The surface this binder covers is a short helix, its flanking loops and a nearby strand on a helix-turn-helix domain-containing protein from Actinomycetes. It presents aromatic, small polar and charged side chains.

Target: MTTNPSDTDDEFLNSTQCEQLTGTPESTWRYWASIGKGPASFKLGRRRVWRKSAILAWIAEQEQAAS

Starting antibody Fv: VH: QVQLVQSGAEVKKPGSSVKVSCKASGGSIDIDLLGWVRQAPGQGLEWVGSVVPNRDKTNYARKFQGRVTITADKSSNIAYMELTSLRFEDTAVYYCARIEPPKFGPGREPSPDDMEVWGQGTTVTVSS VL: QSALTQPPSASGSPGQSVTISCTGTYNDLEEDNPVSWYQQHAGKVPKLMIFEDSKRPSGVPDRFSGSKSGNTASLTVSGLQAEDEADYYCSSWDFDLVILVFGGGTKLTVL

Backbone model:
Amino acid sequence: MTTNPSDTDDEFLNSTQCEQLTGTPESTWRYWASIGKGPASFKLGRRRVWRKSAILAWIAEQEQAAS
Amino acid sequence: QVQLVQSGAEVKKPGSSVKVSCKASGGSIDIDLLGWVRQAPGQGLEWVGSVVPNRDKTNYARKFQGRVTITADKSSNIAYMELTSLRFEDTAVYYCARIEPPKFGPGREPSPDDMEVWGQGTTVTVSS
Amino acid sequence: QSALTQPPSASGSPGQSVTISCTGTYNDLEEDNPVSWYQQHAGKVPKLMIFEDSKRPSGVPDRFSGSKSGNTASLTVSGLQAEDEADYYCSSWDFDLVILVFGGGTKLTVL
Repeated sequence: MTTNPSDTDDEFLNSTQCEQLTGTPESTWRYWASIGKGPASFKLGRRRVWRKSAILAWIAEQEQAAS
Repeated sequence: QVQLVQSGAEVKKPGSSVKVSCKASGGSIDIDLLGWVRQAPGQGLEWVGSVVPNRDKTNYARKFQGRVTITADKSSNIAYMELTSLRFEDTAVYYCARIEPPKFGPGREPSPDDMEVWGQGTTVTVSS
Repeated sequence: QSALTQPPSASGSPGQSVTISCTGTYNDLEEDNPVSWYQQHAGKVPKLMIFEDSKRPSGVPDRFSGSKSGNTASLTVSGLQAEDEADYYCSSWDFDLVILVFGGGTKLTVL
């Protein structure tokens, strides 16, 4: 059953890894964070990261709004 | 192609206020960020501030904090910059600029033209 | 607040190459903040020539190139032409203050 969250495969991506995943430039990810847009992010220590699940959910919302 | 068309030149007295408009045509101002840049005669470019129309979020350069108000009216597709307590040093050309990050998605390569468009500028002269 | 330093002027003869530098003070460019370059002819609006350190917008000739190393960004104009005579500004986004910081500008003269 994939709805049990005890062991998640979720990843924390930095802005460069967000670019690798989506094609959107890493500086755009940092820019969105600075203005409060794009997928949700947070500080993990000194570095800003995005949860992969948050990125994918945000993309799904964009795809649905475009259709 | 999106264009930004600004209101006409203004001559103002010290201590008064000016409100410059910036209307988008060929596209929406409902975008990530709309900024304002000024240039005094013979001087360089200086950031004034910005609005994120979707979030109604503003950020102002420290120099202008307390004197500037930037707004966007998405229904009319017009943004405004109001500067109060005008001084002689506020004489400048004021530009609005649409800054939009590249959109991702199938079938379209982002380009810098999608990211940035400048208005023609509005001359504000503060004179007694 | 951040500052970007450019030489006030630069010059070259037609066909030569000229490089304009842009140096951050203590944090901007070393934090891998992207640098843009603008060209402004007298009496005209600024035009974006380089973004994200080295990328050219559509319609900008490849004789305009950008680079960044450490705390210094560079704009190189090769094959210099008379029409390249203009003011050039570097800029960098300050992600903390949410502002765009401009350099003081460089007046490029084509001799």

Heavy- and light-chain residues carry the prefixes H: and L:, numbered sequentially along each chain; target residues have no prefix. All structures and binding effects here are computed, not measured. Each variant is built on and compared with the baseline, the best design so far.

Would ordering H:D32L/H:F104M/L:F95W give me a better binder?

Prediction: No, a worse one. The swaps remove a charge from CDR-H1, replace a ring in CDR-H3 and enlarge one in CDR-L3. Neither the start nor the variant docks convincingly, so contacts cannot explain the decline.

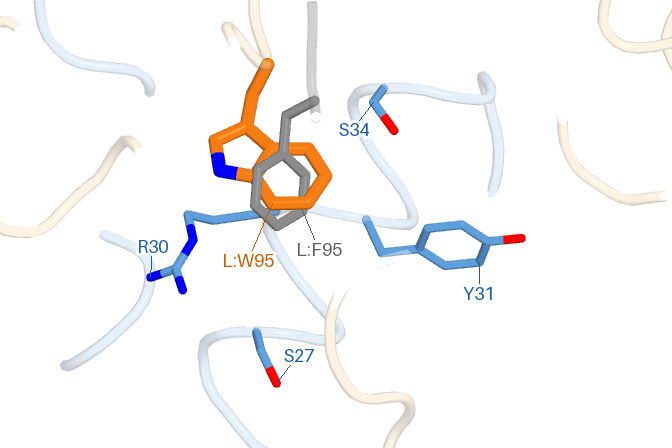
L:F95W near S27, R30, Y31 and S34, with the old side chain gray, the new one orange and target residues blue. In every panel, a dashed line is a polar contact in that particular model; some don't hold up in repeat predictions, and the text doesn't count them.

Is H:R55T/L:E31N bad news for binding?

Prediction: No, it is good news, and this becomes the baseline. A credible complex appears, although H:T55 in CDR-H2 makes no lasting contact and L:N31 in CDR-L1 only grazes R30. Removing an arginine near K37 might ease repulsion, but neither swap is tested alone.

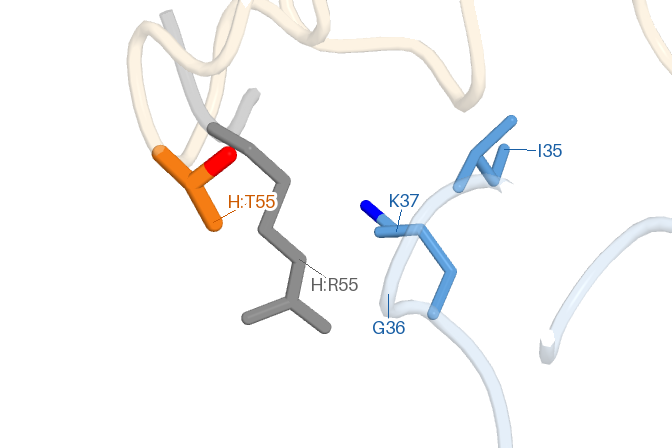
H:R55T beside I35, G36 and K37.

Were the binder to carry H:F104K/L:F95K, how would it fare?

Prediction: Likely far worse than the baseline. H:F104 rests on P25, and L:F95 lies against R30, Y31 and S34. With lysines there, the binder finds no reliable placement. Both nonpolar rings are gone, and L:K95 may also repel R30.

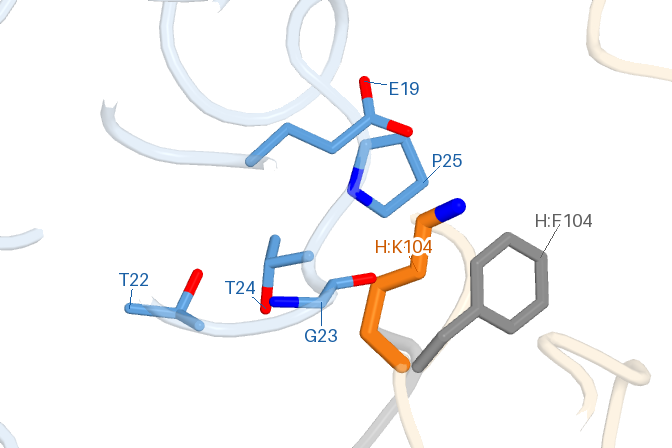
H:F104K laid onto the baseline pose, near G23, T24 and P25.

Verdict on H:P101I/L:F95E?

Prediction: Strongly detrimental. H:P101 in CDR-H3 nestles against T28, Y31 and W32, and the variant has no dependable docking. Glutamate could in principle pair with R30, but that possibility does not appear to offset losing the proline and the aromatic ring together.

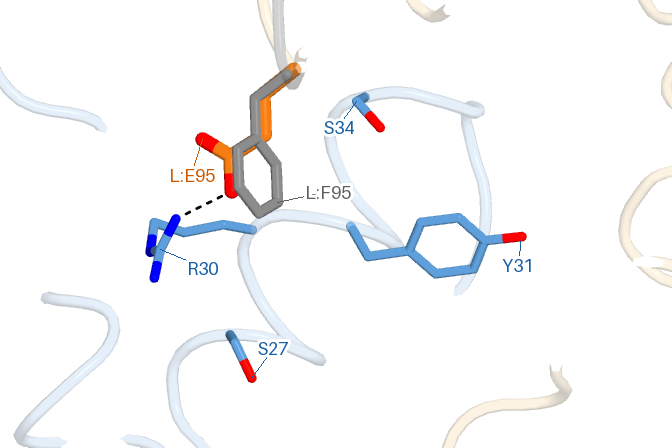
L:F95E with S27, R30, Y31 and S34.

Is H:N54L/H:P101G deleterious to binding?

Prediction: Yes, deleterious. H:N54 in CDR-H2 brushes K37, while leucine keeps no regular contact. H:G101 only skims Y31, where proline also touched T28 and W32. Neighbors find new packing, but H:D32 loses its hydrogen bond to W32 and H:I99 stops packing against Y31. Proline probably supplies both surface and loop rigidity.

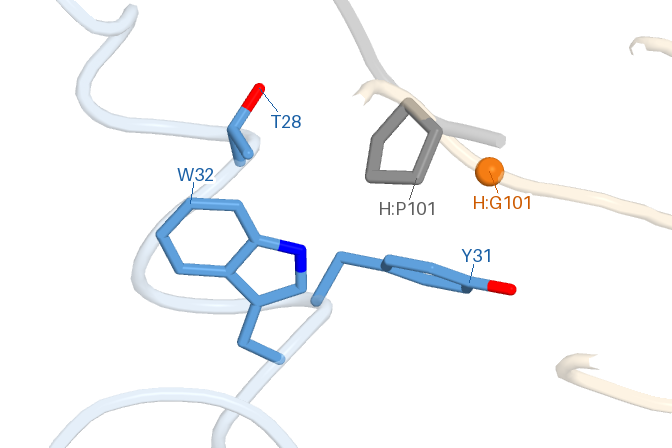
H:P101G against T28, Y31 and W32.

Would ordering H:T55K/L:D32F/L:F95Y give me a better binder?

Prediction: No, an equivalent one, so the baseline stays. H:K55 reaches G36 and K37, hydrogen-bonding to the G36 backbone. L:F32 in CDR-L1 keeps the bond to R30, which uses the binder's backbone, and L:Y95 keeps phenylalanine's partners. H:K57 engages S34 and I35 as L:E52 leaves P25. New contacts need not mean a net gain.

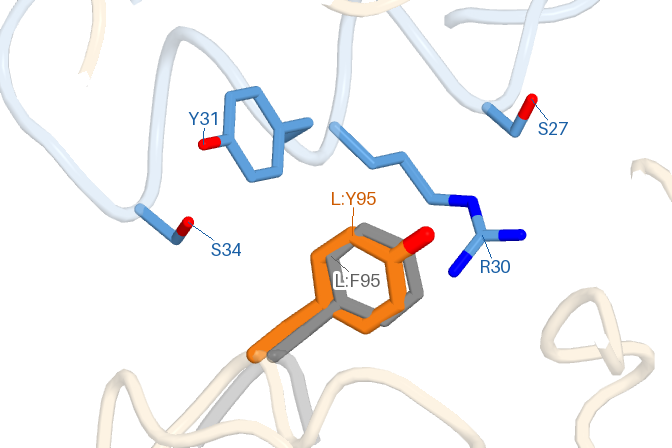
L:F95Y among S27, R30, Y31 and S34.

Is L:D32V/L:F95L bad news for binding?

Prediction: Yes, very bad news. The baseline's backbone bond from L:D32 and packing from L:F95 give way to an uncertain placement. Since L:32 has already accepted a nonpolar residue, suspicion falls on losing the flat ring at L:95, though branched valine could also strain CDR-L1.

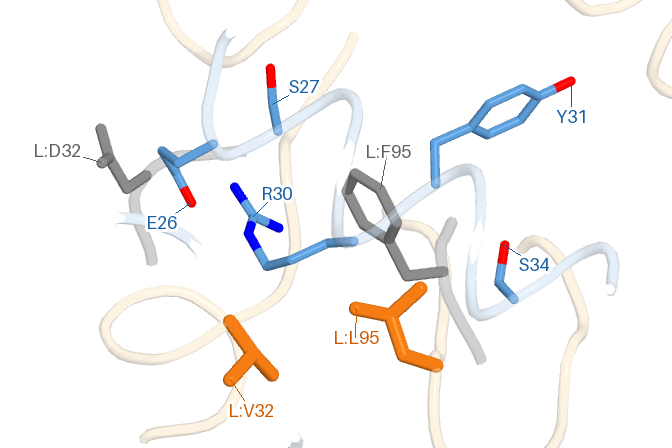
L:F95L and L:D32V near S27, R30, Y31 and S34.

How would a binder carrying H:P101L/H:K103Q/L:F95V fare?

Prediction: Likely far worse than the baseline. The swaps alter the proline against T28, Y31 and W32, the CDR-H3 lysine lying on W32, and the ring beside R30. No trustworthy complex remains. Hydrophobicity alone seems insufficient at H:101 and L:95, but the blame cannot be divided.

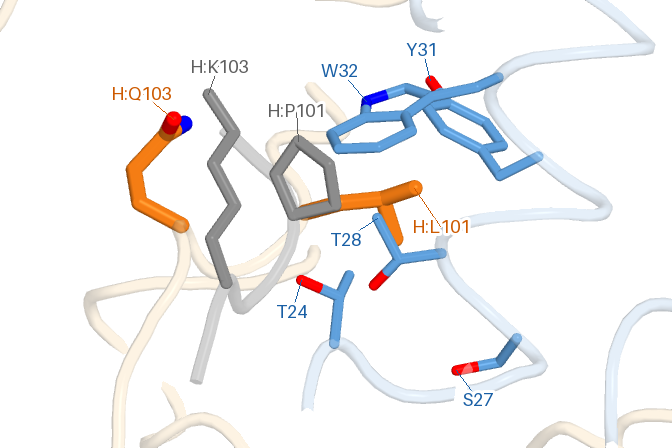
H:P101L and H:K103Q around T28, Y31 and W32.

Verdict on H:I29V/H:I31N/L:F95Y?

Prediction: Beneficial, and all three swaps carry forward. In CDR-H1, H:29 stays off the target, while H:N31 lightly touches I35 as well as the K37 that isoleucine brushed. L:Y95 holds R30 and Y31 but slips from S34. H:I99 gains a backbone hydrogen bond to Y31, and H:E100 gains a hydrogen bond to W32 and a salt bridge with K37, while H:D32 releases W32 and H:V52 leaves K37. Tyrosine also featured in a neutral variant, so the CDR-H1 swaps may help seat CDR-H3, though none is isolated.

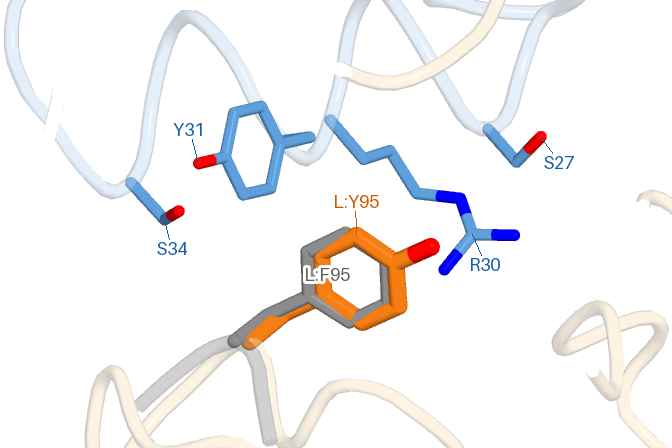
L:F95Y beside S27, R30, Y31 and S34.

Is H:L33I/H:E100Q/L:N33S deleterious to binding?

Prediction: Yes, severely. In the baseline, H:L33 in CDR-H1 leans on I35, H:E100 engages W32 and K37, and L:N33 in CDR-L1 hydrogen-bonds to R30. The variant has no well-defined binding mode. These swaps look conservative, yet they move a branch, erase a charge and shorten a polar side chain.

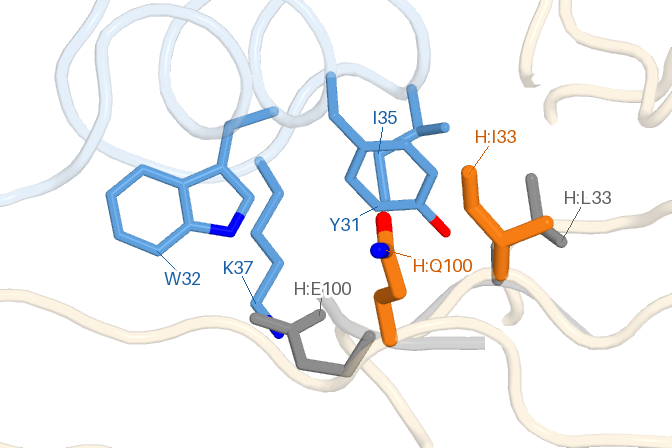
H:E100Q and H:L33I laid onto the baseline pose, by W32, I35 and K37.

Would ordering H:P106Y/L:Y95I give me a better binder?

Prediction: No, a much worse one. H:P106 has no stable target contact, whereas L:Y95 covers R30 and Y31. Docking becomes unreliable, which again suggests that L:95 needs a ring, although replacing proline could also reshape CDR-H3.

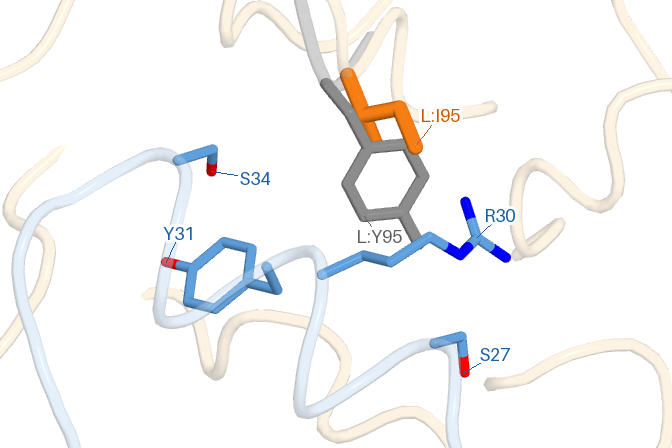
L:Y95I laid onto the baseline pose, near R30, Y31 and S34.

Is H:V52I bad news for binding?

Prediction: Yes, it is bad news. Valine in CDR-H2 just reaches I35, and isoleucine presses against it more fully. L:Y95 regains S34, but H:E100 loses its bond to W32. The extra bulk may nudge the interface out of register; the contacts alone do not settle it.

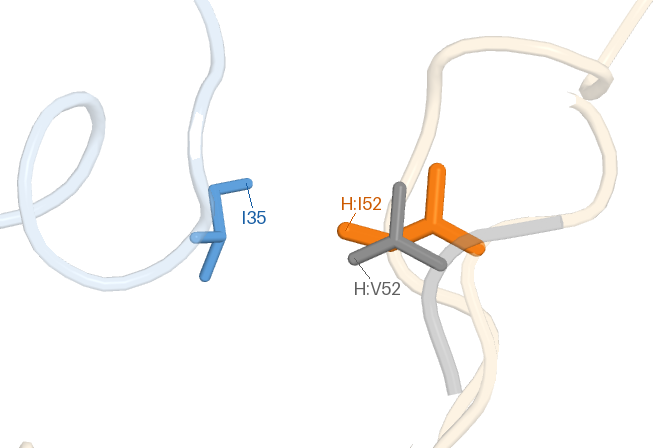
H:V52I next to I35.

With L:L29I/L:W93F, how would the binder fare?

Prediction: Likely far worse than the baseline. L:L29 in CDR-L1 holds no target contact, but L:W93 in CDR-L3 lies against Y31 and hydrogen-bonds to S34. The variant fails to settle on the target. Phenylalanine's smaller ring and missing hydrogen-bond donor are plausible causes.

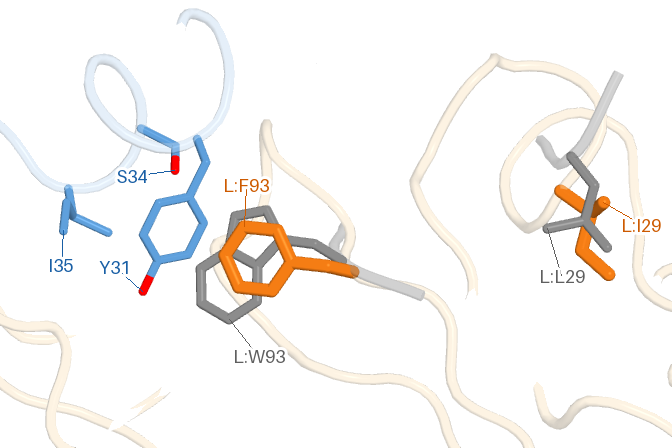
L:W93F and L:L29I laid onto the baseline pose, with Y31, S34 and I35.

Verdict on L:L29G?

Prediction: Beneficial, making this the new baseline. Neither leucine nor glycine engages the target, so the effect is presumably indirect, perhaps letting CDR-L1 relax. H:P102 now meets P25, while L:E52 leaves it. H:E100 loses its bond to W32 here too, so that bond appears dispensable.

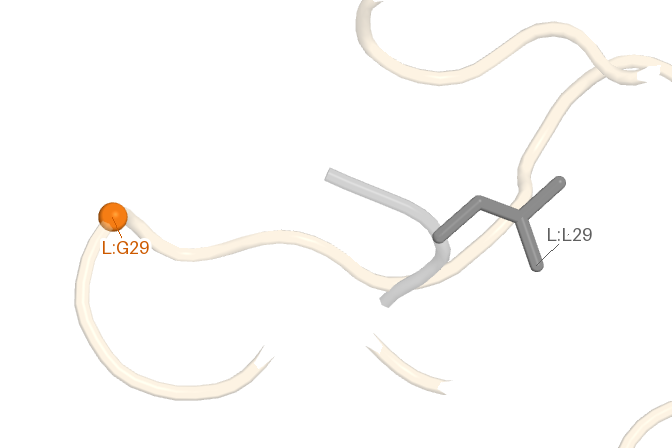
L:L29G with the old binder laid onto the new pose, and no target residue close enough to draw.

Is L:W93L deleterious to binding?

Prediction: Yes, highly deleterious. Leucine offers neither tryptophan's broad face for Y31 nor its ring NH for S34, and the complex is no longer credible. This lone swap shows that L:W93 matters in the model, without separating its two roles.

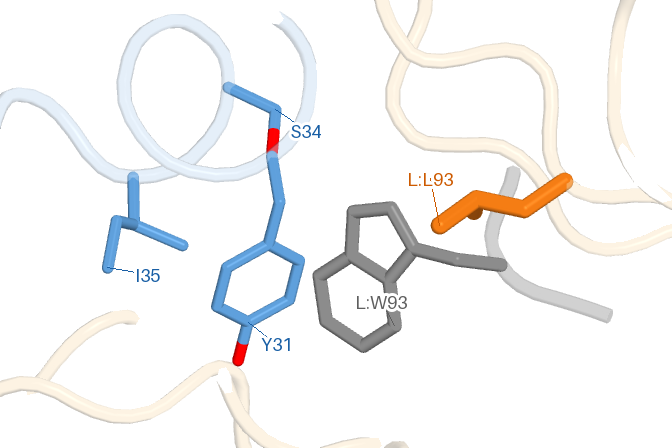
L:W93L facing Y31, S34 and I35.

Would ordering H:I99G give me a better binder?

Prediction: No, a much worse one. Isoleucine in CDR-H3 both touches Y31 and bonds to it through its backbone; glycine does neither. The binder shifts, H:P101 leaves T28 and Y31, and the H:D32 salt bridge with K37 breaks. New packing elsewhere does not compensate. The side chain probably braces the loop so its backbone can bond.

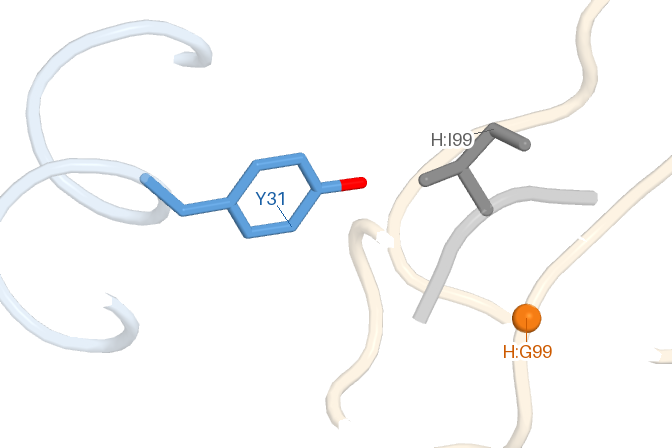
H:I99G beside Y31.

Is H:L33M/H:E100Y/H:F104V bad news for binding?

Prediction: Yes, very bad news. H:L33 contacts I35, H:E100 pairs with K37, and H:F104 only skirts G23 and P25. The variant has no convincing placement. Losing the acid is a reasonable suspect, but both variants that remove it also alter H:L33.

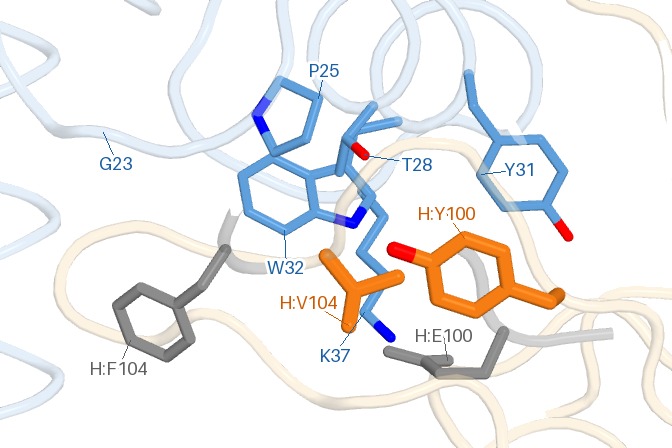
H:F104V and H:E100Y laid onto the baseline pose, near G23, P25, W32 and K37.

The best design carries H:I29V/H:I31N/H:R55T/L:L29G/L:E31N/L:F95Y. It docks with confidence and is predicted to bind far better than the start.

Final design: VH: QVQLVQSGAEVKKPGSSVKVSCKASGGSVDNDLLGWVRQAPGQGLEWVGSVVPNTDKTNYARKFQGRVTITADKSSNIAYMELTSLRFEDTAVYYCARIEPPKFGPGREPSPDDMEVWGQGTTVTVSS VL: QSALTQPPSASGSPGQSVTISCTGTYNDGENDNPVSWYQQHAGKVPKLMIFEDSKRPSGVPDRFSGSKSGNTASLTVSGLQAEDEADYYCSSWDYDLVILVFGGGTKLTVL

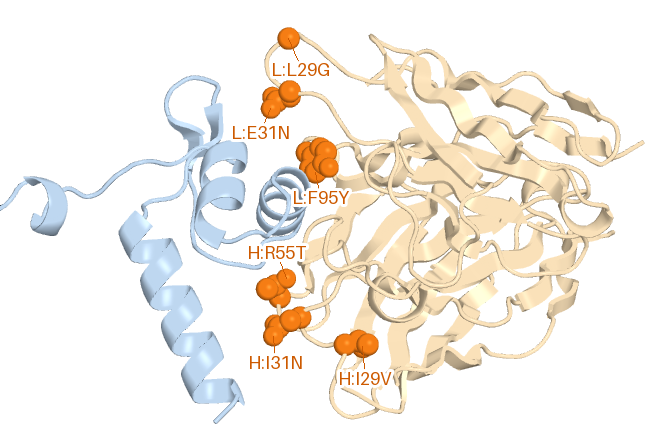
The final complex, with the target pale blue, the binder pale orange and side chains that differ from the start as orange spheres.

The predictions favor a binder that surrounds Y31 with shaped, largely nonpolar side chains: tryptophan at L:93, isoleucine at H:99, proline at H:101, and tyrosine or phenylalanine at L:95. Single swaps support the first two; the others rest on combined swaps. Next to I35, they favor keeping H:L33 and the small H:V52.

Polar contacts ring this center in the final model. The acids H:D32 and H:E100 pair with K37, and L:E30 pairs with R47. L:N33 and the L:D32 backbone hydrogen-bond to R30, L:E52 to S27, and H:K57 to the S34 backbone. The CDR-H3 backbone at H:P102, H:K103 and H:G105 bonds to T28, T24 and G23, respectively.

The predictions argue against charged or aliphatic residues at L:95, shrinking L:W93 or H:I99, replacing H:P101, enlarging H:V52 and, less certainly, neutralizing H:E100. They favor keeping those anchors and adjusting positions with little or no target contact, as with glycine at L:29.